Engineer: A lone tryptophan sits on a helix in this binding site. What protein is it in, and what faces it?

Analyst: The target is a DUF3077 domain-containing protein from Pseudomonas, and the binder is an antibody Fv. All structures and outcomes here come from computation, not experiment.

Engineer: The target sequence is: MTKFSSPAKRVEESLELLAILSEVLEHNGGFKGSEPGEHPAMIGDQGEDGIIRSMRVIAWAAHREFCQMATDLEIPQ

The starting antibody, numbered sequentially along each chain, is: VH: EVKLEESGGGLVQPGGSMKLSCAASGFTFSNSFMDWVRQSPEKGLEWVAEILNKAFSYAIHYAESVKGRFTVSRDDSKSSVYLQMNSLRAEDTGIYYCSGGADSYWGQGTLVTVSA VL: QVVLTQSPGIMSASPGEKVTITCSASSSVSVIYWFQQKPGTSPKLWIYSTSNLRSGVPARFRGSGSGTSYSLTISRMEAEDAATYYCQQANPDSHTFGGGTKLEIK

Backbone model:
């Protein structure tokens, strides 16, 4: 019996990670526009771009996993 | 029944151009990522390009070996994906497949021969 | 760029023999996909996400591995298993196939 996580579990974990990353971006956005001496955003523009690109990779992988799983389970797509 | 049908292959001289088409049916094409994959005896299976769906802004990625020479596009209203190939080289010779549903669905392929 | 190296390139097996085909990645990957192809036909997705058999794939097939080392195993070779097998890794900016393993029946 295989001990690998199921495709459904990996898709679920991907959605959870996207939710976490979305919240990080939302919180960081609350610090944008800070004046000198204020509490600046902890993640700069390059860092936010990296997070957004990572979210796209995660979403891409989840989509592929779902498509393969749905076809295998004969779920209409 | 899912069906993918490639067309447009044939014989072309080095430096020439050719456009391949792939018509799809039997699944929700507009939700699918679509890929072109080619096959030759020398290299086996080789990924060529991927075009994503509308939710992913129709983002496009190419294999390094074809960048700048090949252009992938799609028309969701016609359930079709296309591959425009320019500046063709002998090493582009092979059977070109389209695939969808994360490689769950494959066409039968169309042969491209680049020869003087 | 991840390079996938399949071993062996060609092999033969008698009916009932255990077959193991390996796929080594030049750097760590999260999952591997396996395709079966018979002459004159398109590749078929055979095993997805390292270890999940597609519906209709015989239970004698198994996929396993992690990191840089992956394998496809047939517990008891059957004549219908003669085919070329390809491994693949994929990410949004590059999809990489192994060079293939041609499996023949003795």

Analyst: That tryptophan is the target's Trp60, surrounded by heavy-chain Phe33, Glu50, Leu52 and Phe56 and light-chain Pro92 and His95. The mostly helical site also includes Arg64 and Gln68 and runs out to Gln77 on the target's tail.

Engineer: In the first round, does heavy-chain Asn53→Tyr gain affinity?

Analyst: No, predicted affinity falls. This CDR-H2 asparagine only grazes the target's His63. The ring may be too bulky there, but the variant cannot be placed reliably, so the cause is uncertain.

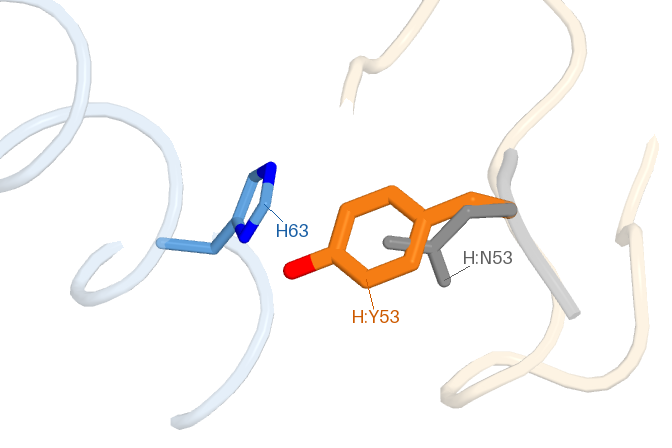
Heavy-chain Asn53→Tyr near target His63, overlaid on the earlier pose, with the old side chain gray, the new one orange and target residues blue. Here and below, any dashes link polar atoms that lie close in one sampled model; a bond that most other predictions lack is treated as absent in the text.

Engineer: My colleague thinks heavy-chain Tyr105→Leu with light-chain Tyr33→Arg and Ala90→Ile binds more poorly than the best design so far. True?

Analyst: Yes, the prediction agrees. Heavy-chain Tyr105 hydrogen-bonds to target Thr71 and Gln77, which a leucine side chain cannot do. Light-chain Tyr33 rests against target Gln68, and light-chain Ala90 skims target Trp60 and Arg64. With three mutations and an uncertain pose, none can be singled out.

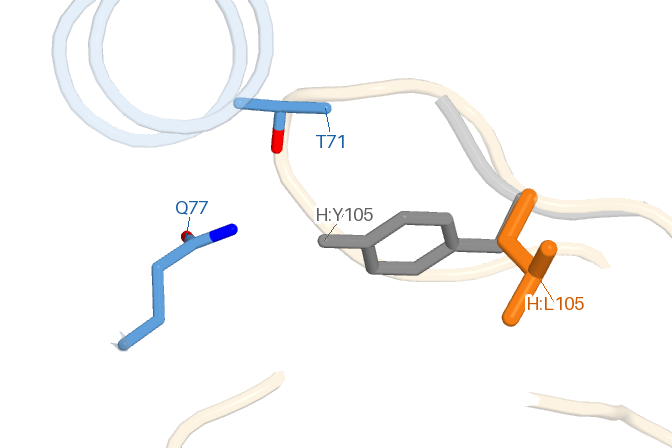
Heavy-chain Tyr105→Leu, overlaid on the earlier pose, with target Thr71 and Gln77.

Engineer: Would heavy-chain Phe33→Val help or hurt?

Analyst: It is predicted to hurt. This CDR-H1 ring lies across the target's Trp60, His63 and Arg64. Valine is probably too short to span them, though its pose is unresolved.

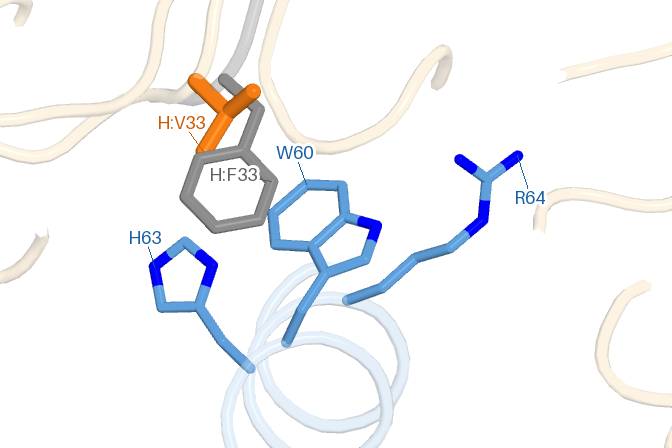
Heavy-chain Phe33→Val with target Trp60, His63 and Arg64.

Engineer: Would light-chain Ser49→Phe leave binding unaffected?

Analyst: No, modelled binding drops. The CDR-L2 serine hydrogen-bonds to the target's Glu65. No dependable pose emerges, but replacing a hydroxyl with a large nonpolar ring beside a carboxylate is a plausible cost.

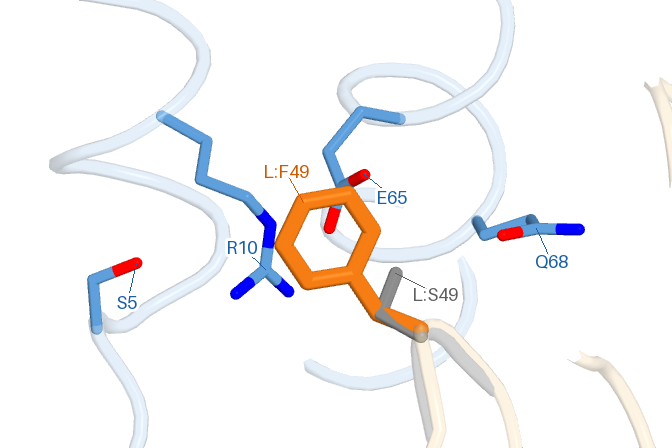
Light-chain Ser49→Phe, overlaid on the earlier pose, with target Ser5, Arg10, Glu65 and Gln68.

Engineer: Heavy-chain Gly101→Leu: keep or toss?

Analyst: Keep; predicted binding improves greatly, making this the best design so far. The CDR-H3 glycine hardly reaches target Cys67 and Gln68, whereas leucine nestles against Cys67 and Gln77. Filling that space apparently outweighs losing the hydrogen bond from heavy-chain Tyr105 to target Thr71 and the contact between light-chain Ser51 and target Phe4.

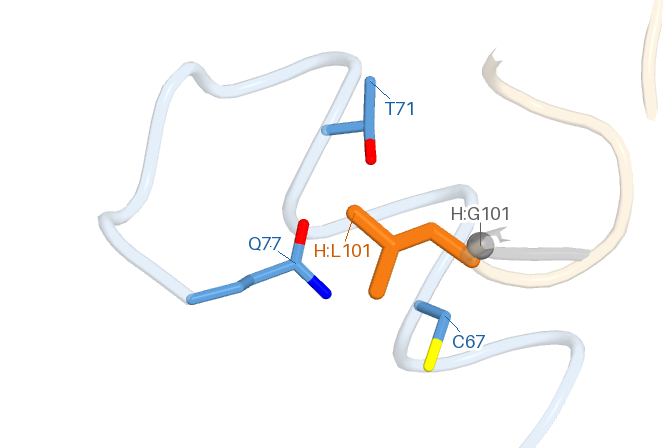
Heavy-chain Gly101→Leu with target Cys67, Thr71 and Gln77.

Engineer: Sort heavy-chain Asn53→Gln and Leu101→Pro with light-chain Tyr33→His: stronger, weaker or no change?

Analyst: Much weaker, by prediction. The set alters heavy-chain contacts with target His63, Cys67 and Gln77 and a light-chain contact with Gln68. Proline could also distort CDR-H3, but the pose is uncertain and the mutations cannot be separated.

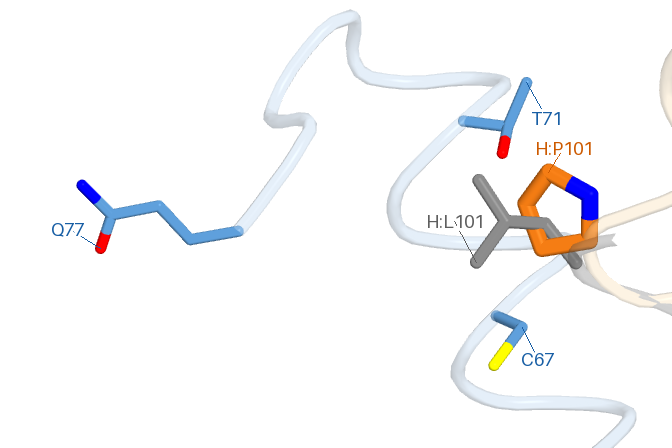
Heavy-chain Leu101→Pro with target Cys67, Thr71 and Gln77.

Engineer: Does heavy-chain Ser104→Asn raise affinity?

Analyst: No, computed affinity falls sharply. This CDR-H3 serine sits against the target's Thr71. Perhaps a larger amide has no room, although there is no trustworthy pose to show it.

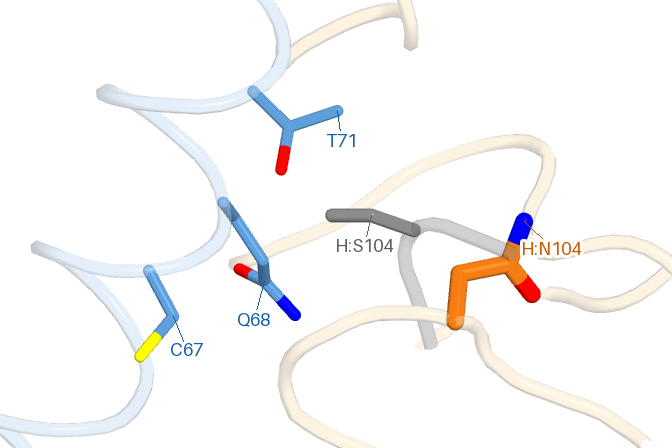
Heavy-chain Ser104→Asn with target Cys67, Gln68 and Thr71.

Engineer: My colleague expects heavy-chain Leu52→Phe to bind less well than the best design so far. Does it?

Analyst: Yes, in the prediction. Both side chains lean on the target's Trp60. However, target Arg64 loses its contact with heavy-chain Phe33 while gaining a hydrogen bond from light-chain Gln88. The bigger ring seems to disturb its neighbours without adding useful packing.

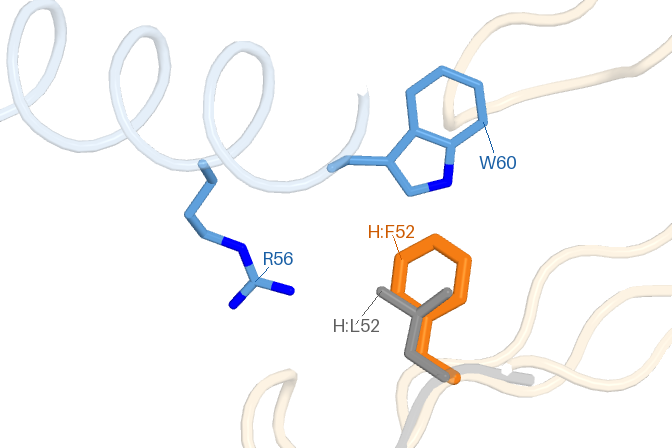
Heavy-chain Leu52→Phe with target Arg56 and Trp60.

Engineer: Does heavy-chain Phe27→Asn help the interaction or hurt it?

Analyst: It hurts, as modelled. The CDR-H1 phenylalanine only brushes the target's Gln77, and asparagine makes no lasting contact. Heavy-chain Thr28 now rests against Gln77 but loses a backbone-to-backbone hydrogen bond with it, suggesting that the ring helps shape the loop.

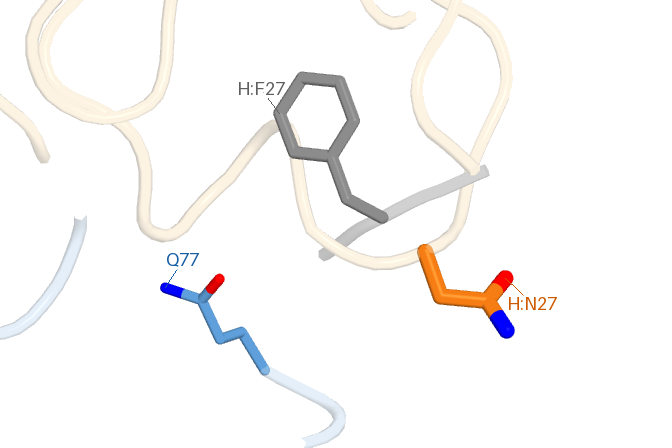
Heavy-chain Phe27→Asn with target Gln77.

Engineer: Is binding indifferent to heavy-chain Asn53→Asp?

Analyst: Yes, predicted binding is essentially unaffected, and asparagine stays. Both just graze the target's His63. Given the tyrosine result, size may matter more than charge here.

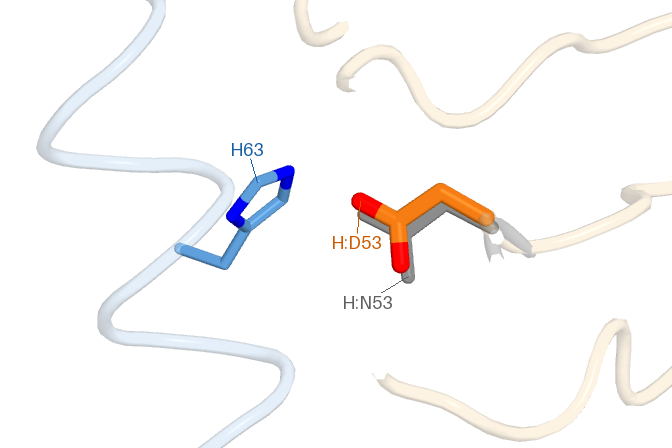
Heavy-chain Asn53→Asp with target His63.

Engineer: Heavy-chain Phe33→Val with light-chain Ser30→Trp and Ser49→His: keep or toss?

Analyst: Toss; predicted binding is far worse, and the pose is doubtful. Light-chain Ser30 has no regular target contact, but the other mutations replace the ring over target Trp60 and the hydroxyl bonded to target Glu65. The valine already does badly alone; the light-chain share is unknown.

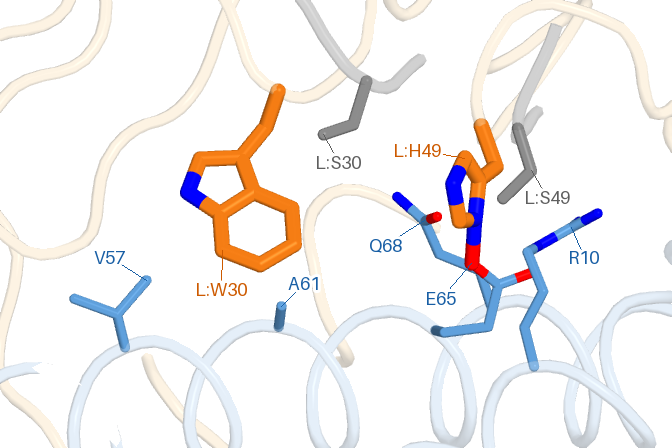
Light-chain Ser49→His and Ser30→Trp with target Arg10, Val57, Ala61, Glu65 and Gln68.

Engineer: Which bin for heavy-chain Glu50→Arg: stronger, weaker or unchanged?

Analyst: Weaker, as computed. The CDR-H2 glutamate hydrogen-bonds to the target's Trp60, whose ring NH suits an acceptor. Arginine is a donor and scarcely meets it. Light-chain Tyr33 and Gln88 gain hydrogen bonds to target Arg64, but heavy-chain Phe33 loses touch with that arginine, and heavy-chain Phe56 with target His63.

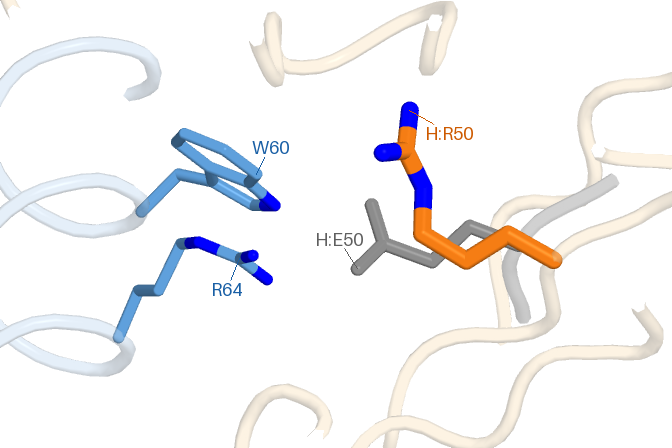
Heavy-chain Glu50→Arg with target Trp60 and Arg64.

Engineer: Is light-chain Val31→Asp a gain in affinity?

Analyst: Yes, predicted affinity improves, and it joins the best design so far. The CDR-L1 valine merely skims the target's Arg10, while aspartate forms a salt bridge with it. That charge pairing likely explains the gain.

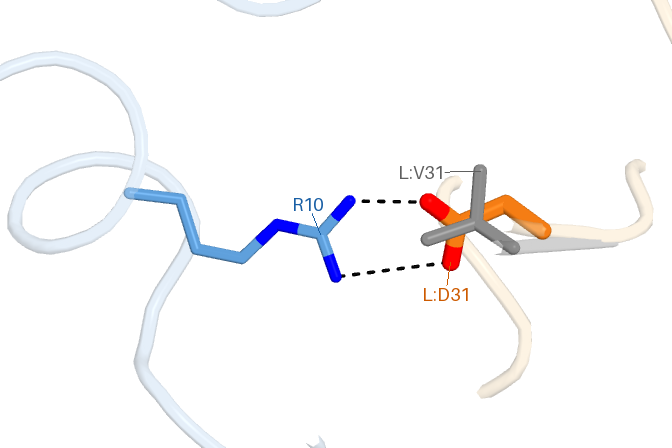
Light-chain Val31→Asp with target Arg10.

Engineer: My colleague suspects heavy-chain Phe27→Leu weakens binding. True?

Analyst: Yes, and the predicted loss is large. Both residues only brush the target's Gln77, so contacts do not explain it. Since asparagine also loses, the loop may need the ring itself.

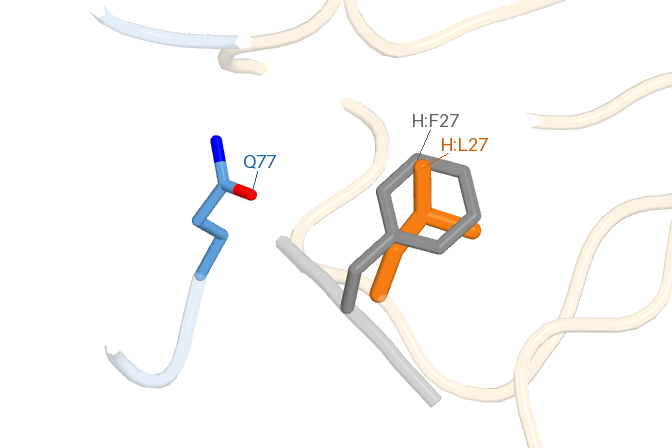
Heavy-chain Phe27→Leu with target Gln77.

Engineer: Would light-chain Arg54→Ala, Ser55→Lys and Pro92→Tyr together help or hurt?

Analyst: They help in the prediction, and all are carried forward. In CDR-L2, Ala54 still grazes target Asp72 but no longer Thr71. Light-chain Lys55 keeps the backbone hydrogen bond and packing with Asp72 and also reaches target Glu74, an acidic patch that should suit lysine. In CDR-L3, Tyr92 covers target Val57 and Trp60 as proline does and adds Arg56, which heavy-chain Phe56 now also meets. The credit belongs to the set.

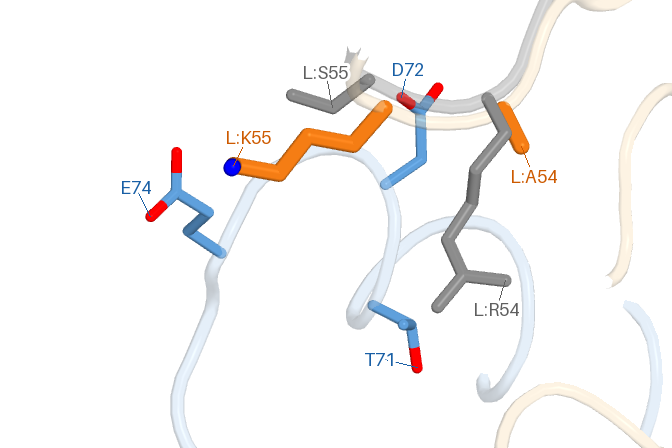
Light-chain Ser55→Lys and Arg54→Ala with target Thr71, Asp72 and Glu74.

Engineer: Would light-chain Ala54→Tyr, Ala90→Glu and Asn91→Val leave binding as it is?

Analyst: No, modelled binding drops steeply. The original residues make only glancing target contacts: Ala54 with Asp72, Ala90 with Trp60 and Arg64, and Asn91 with Trp60. Without a reliable pose, the contacts offer no explanation.

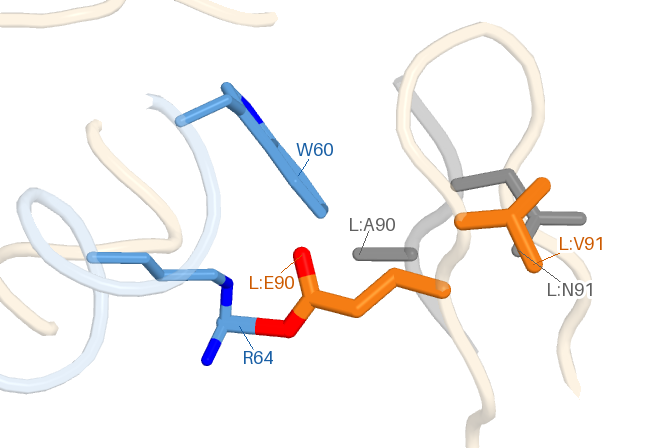
Light-chain Ala90→Glu and Asn91→Val with target Trp60 and Arg64.

Engineer: Heavy-chain Leu101→Phe and Asp103→Leu with light-chain Gln88→Tyr: keep or toss?

Analyst: Toss; predicted binding worsens greatly. Heavy-chain Phe101 still meets target Cys67 and Gln77, but heavy-chain Leu103 gives up the salt bridge to target Arg64 and makes no stable contact. That arginine instead pairs with heavy-chain Glu50 and hydrogen-bonds to light-chain Tyr88, which replaces a glutamine that only grazes it. Light-chain Ala90 also settles against target Trp60. The lost bridge is a reasonable suspect, but it is not tested alone.

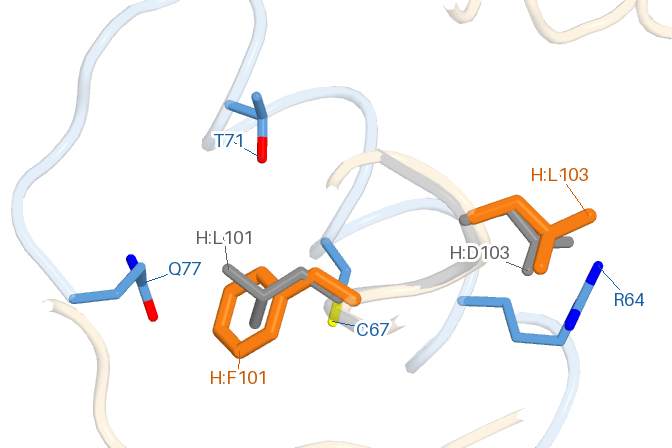
Heavy-chain Leu101→Phe and Asp103→Leu with target Arg64, Cys67, Thr71 and Gln77.

Engineer: Which design comes out best overall?

Analyst: The one with heavy-chain Gly101→Leu and light-chain Val31→Asp, Arg54→Ala, Ser55→Lys and Pro92→Tyr. It is predicted to bind far better than the start, with a confidently modelled interface. Its sequence is: VH: EVKLEESGGGLVQPGGSMKLSCAASGFTFSNSFMDWVRQSPEKGLEWVAEILNKAFSYAIHYAESVKGRFTVSRDDSKSSVYLQMNSLRAEDTGIYYCSGLADSYWGQGTLVTVSA VL: QVVLTQSPGIMSASPGEKVTITCSASSSVSDIYWFQQKPGTSPKLWIYSTSNLAKGVPARFRGSGSGTSYSLTISRMEAEDAATYYCQQANYDSHTFGGGTKLEIK

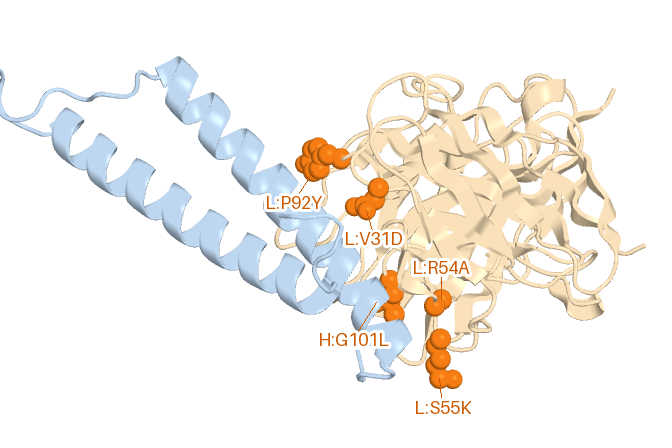
The final complex, with the target pale blue, the binder pale orange and side chains that differ from the start as orange spheres.

Engineer: So what does this target want from a binder?

Analyst: Around target Trp60, the predictions favor heavy-chain Phe33's broad ring, Leu52's moderate bulk and Glu50's hydrogen-bond acceptor. Against target Cys67 and Gln77, they favor a hydrophobic leucine at heavy-chain 101. Acids face the target's arginines, with light-chain Asp31 at Arg10 and heavy-chain Asp103 at Arg64. Light-chain Tyr48, never varied, spans target Pro7, Gln68, Met69 and Asp72. Light-chain Lys55 and Tyr92 widen the contact, though they are favored only together with Ala54.

The predictions also favor small serines at heavy-chain 104 and light-chain 49, facing target Thr71 and Glu65. They argue against enlarging those, adding rings at heavy-chain 52 or 53, reversing the charge at heavy-chain 50, or removing the ring at heavy-chain 33 or 27, even though the latter hardly meets the target.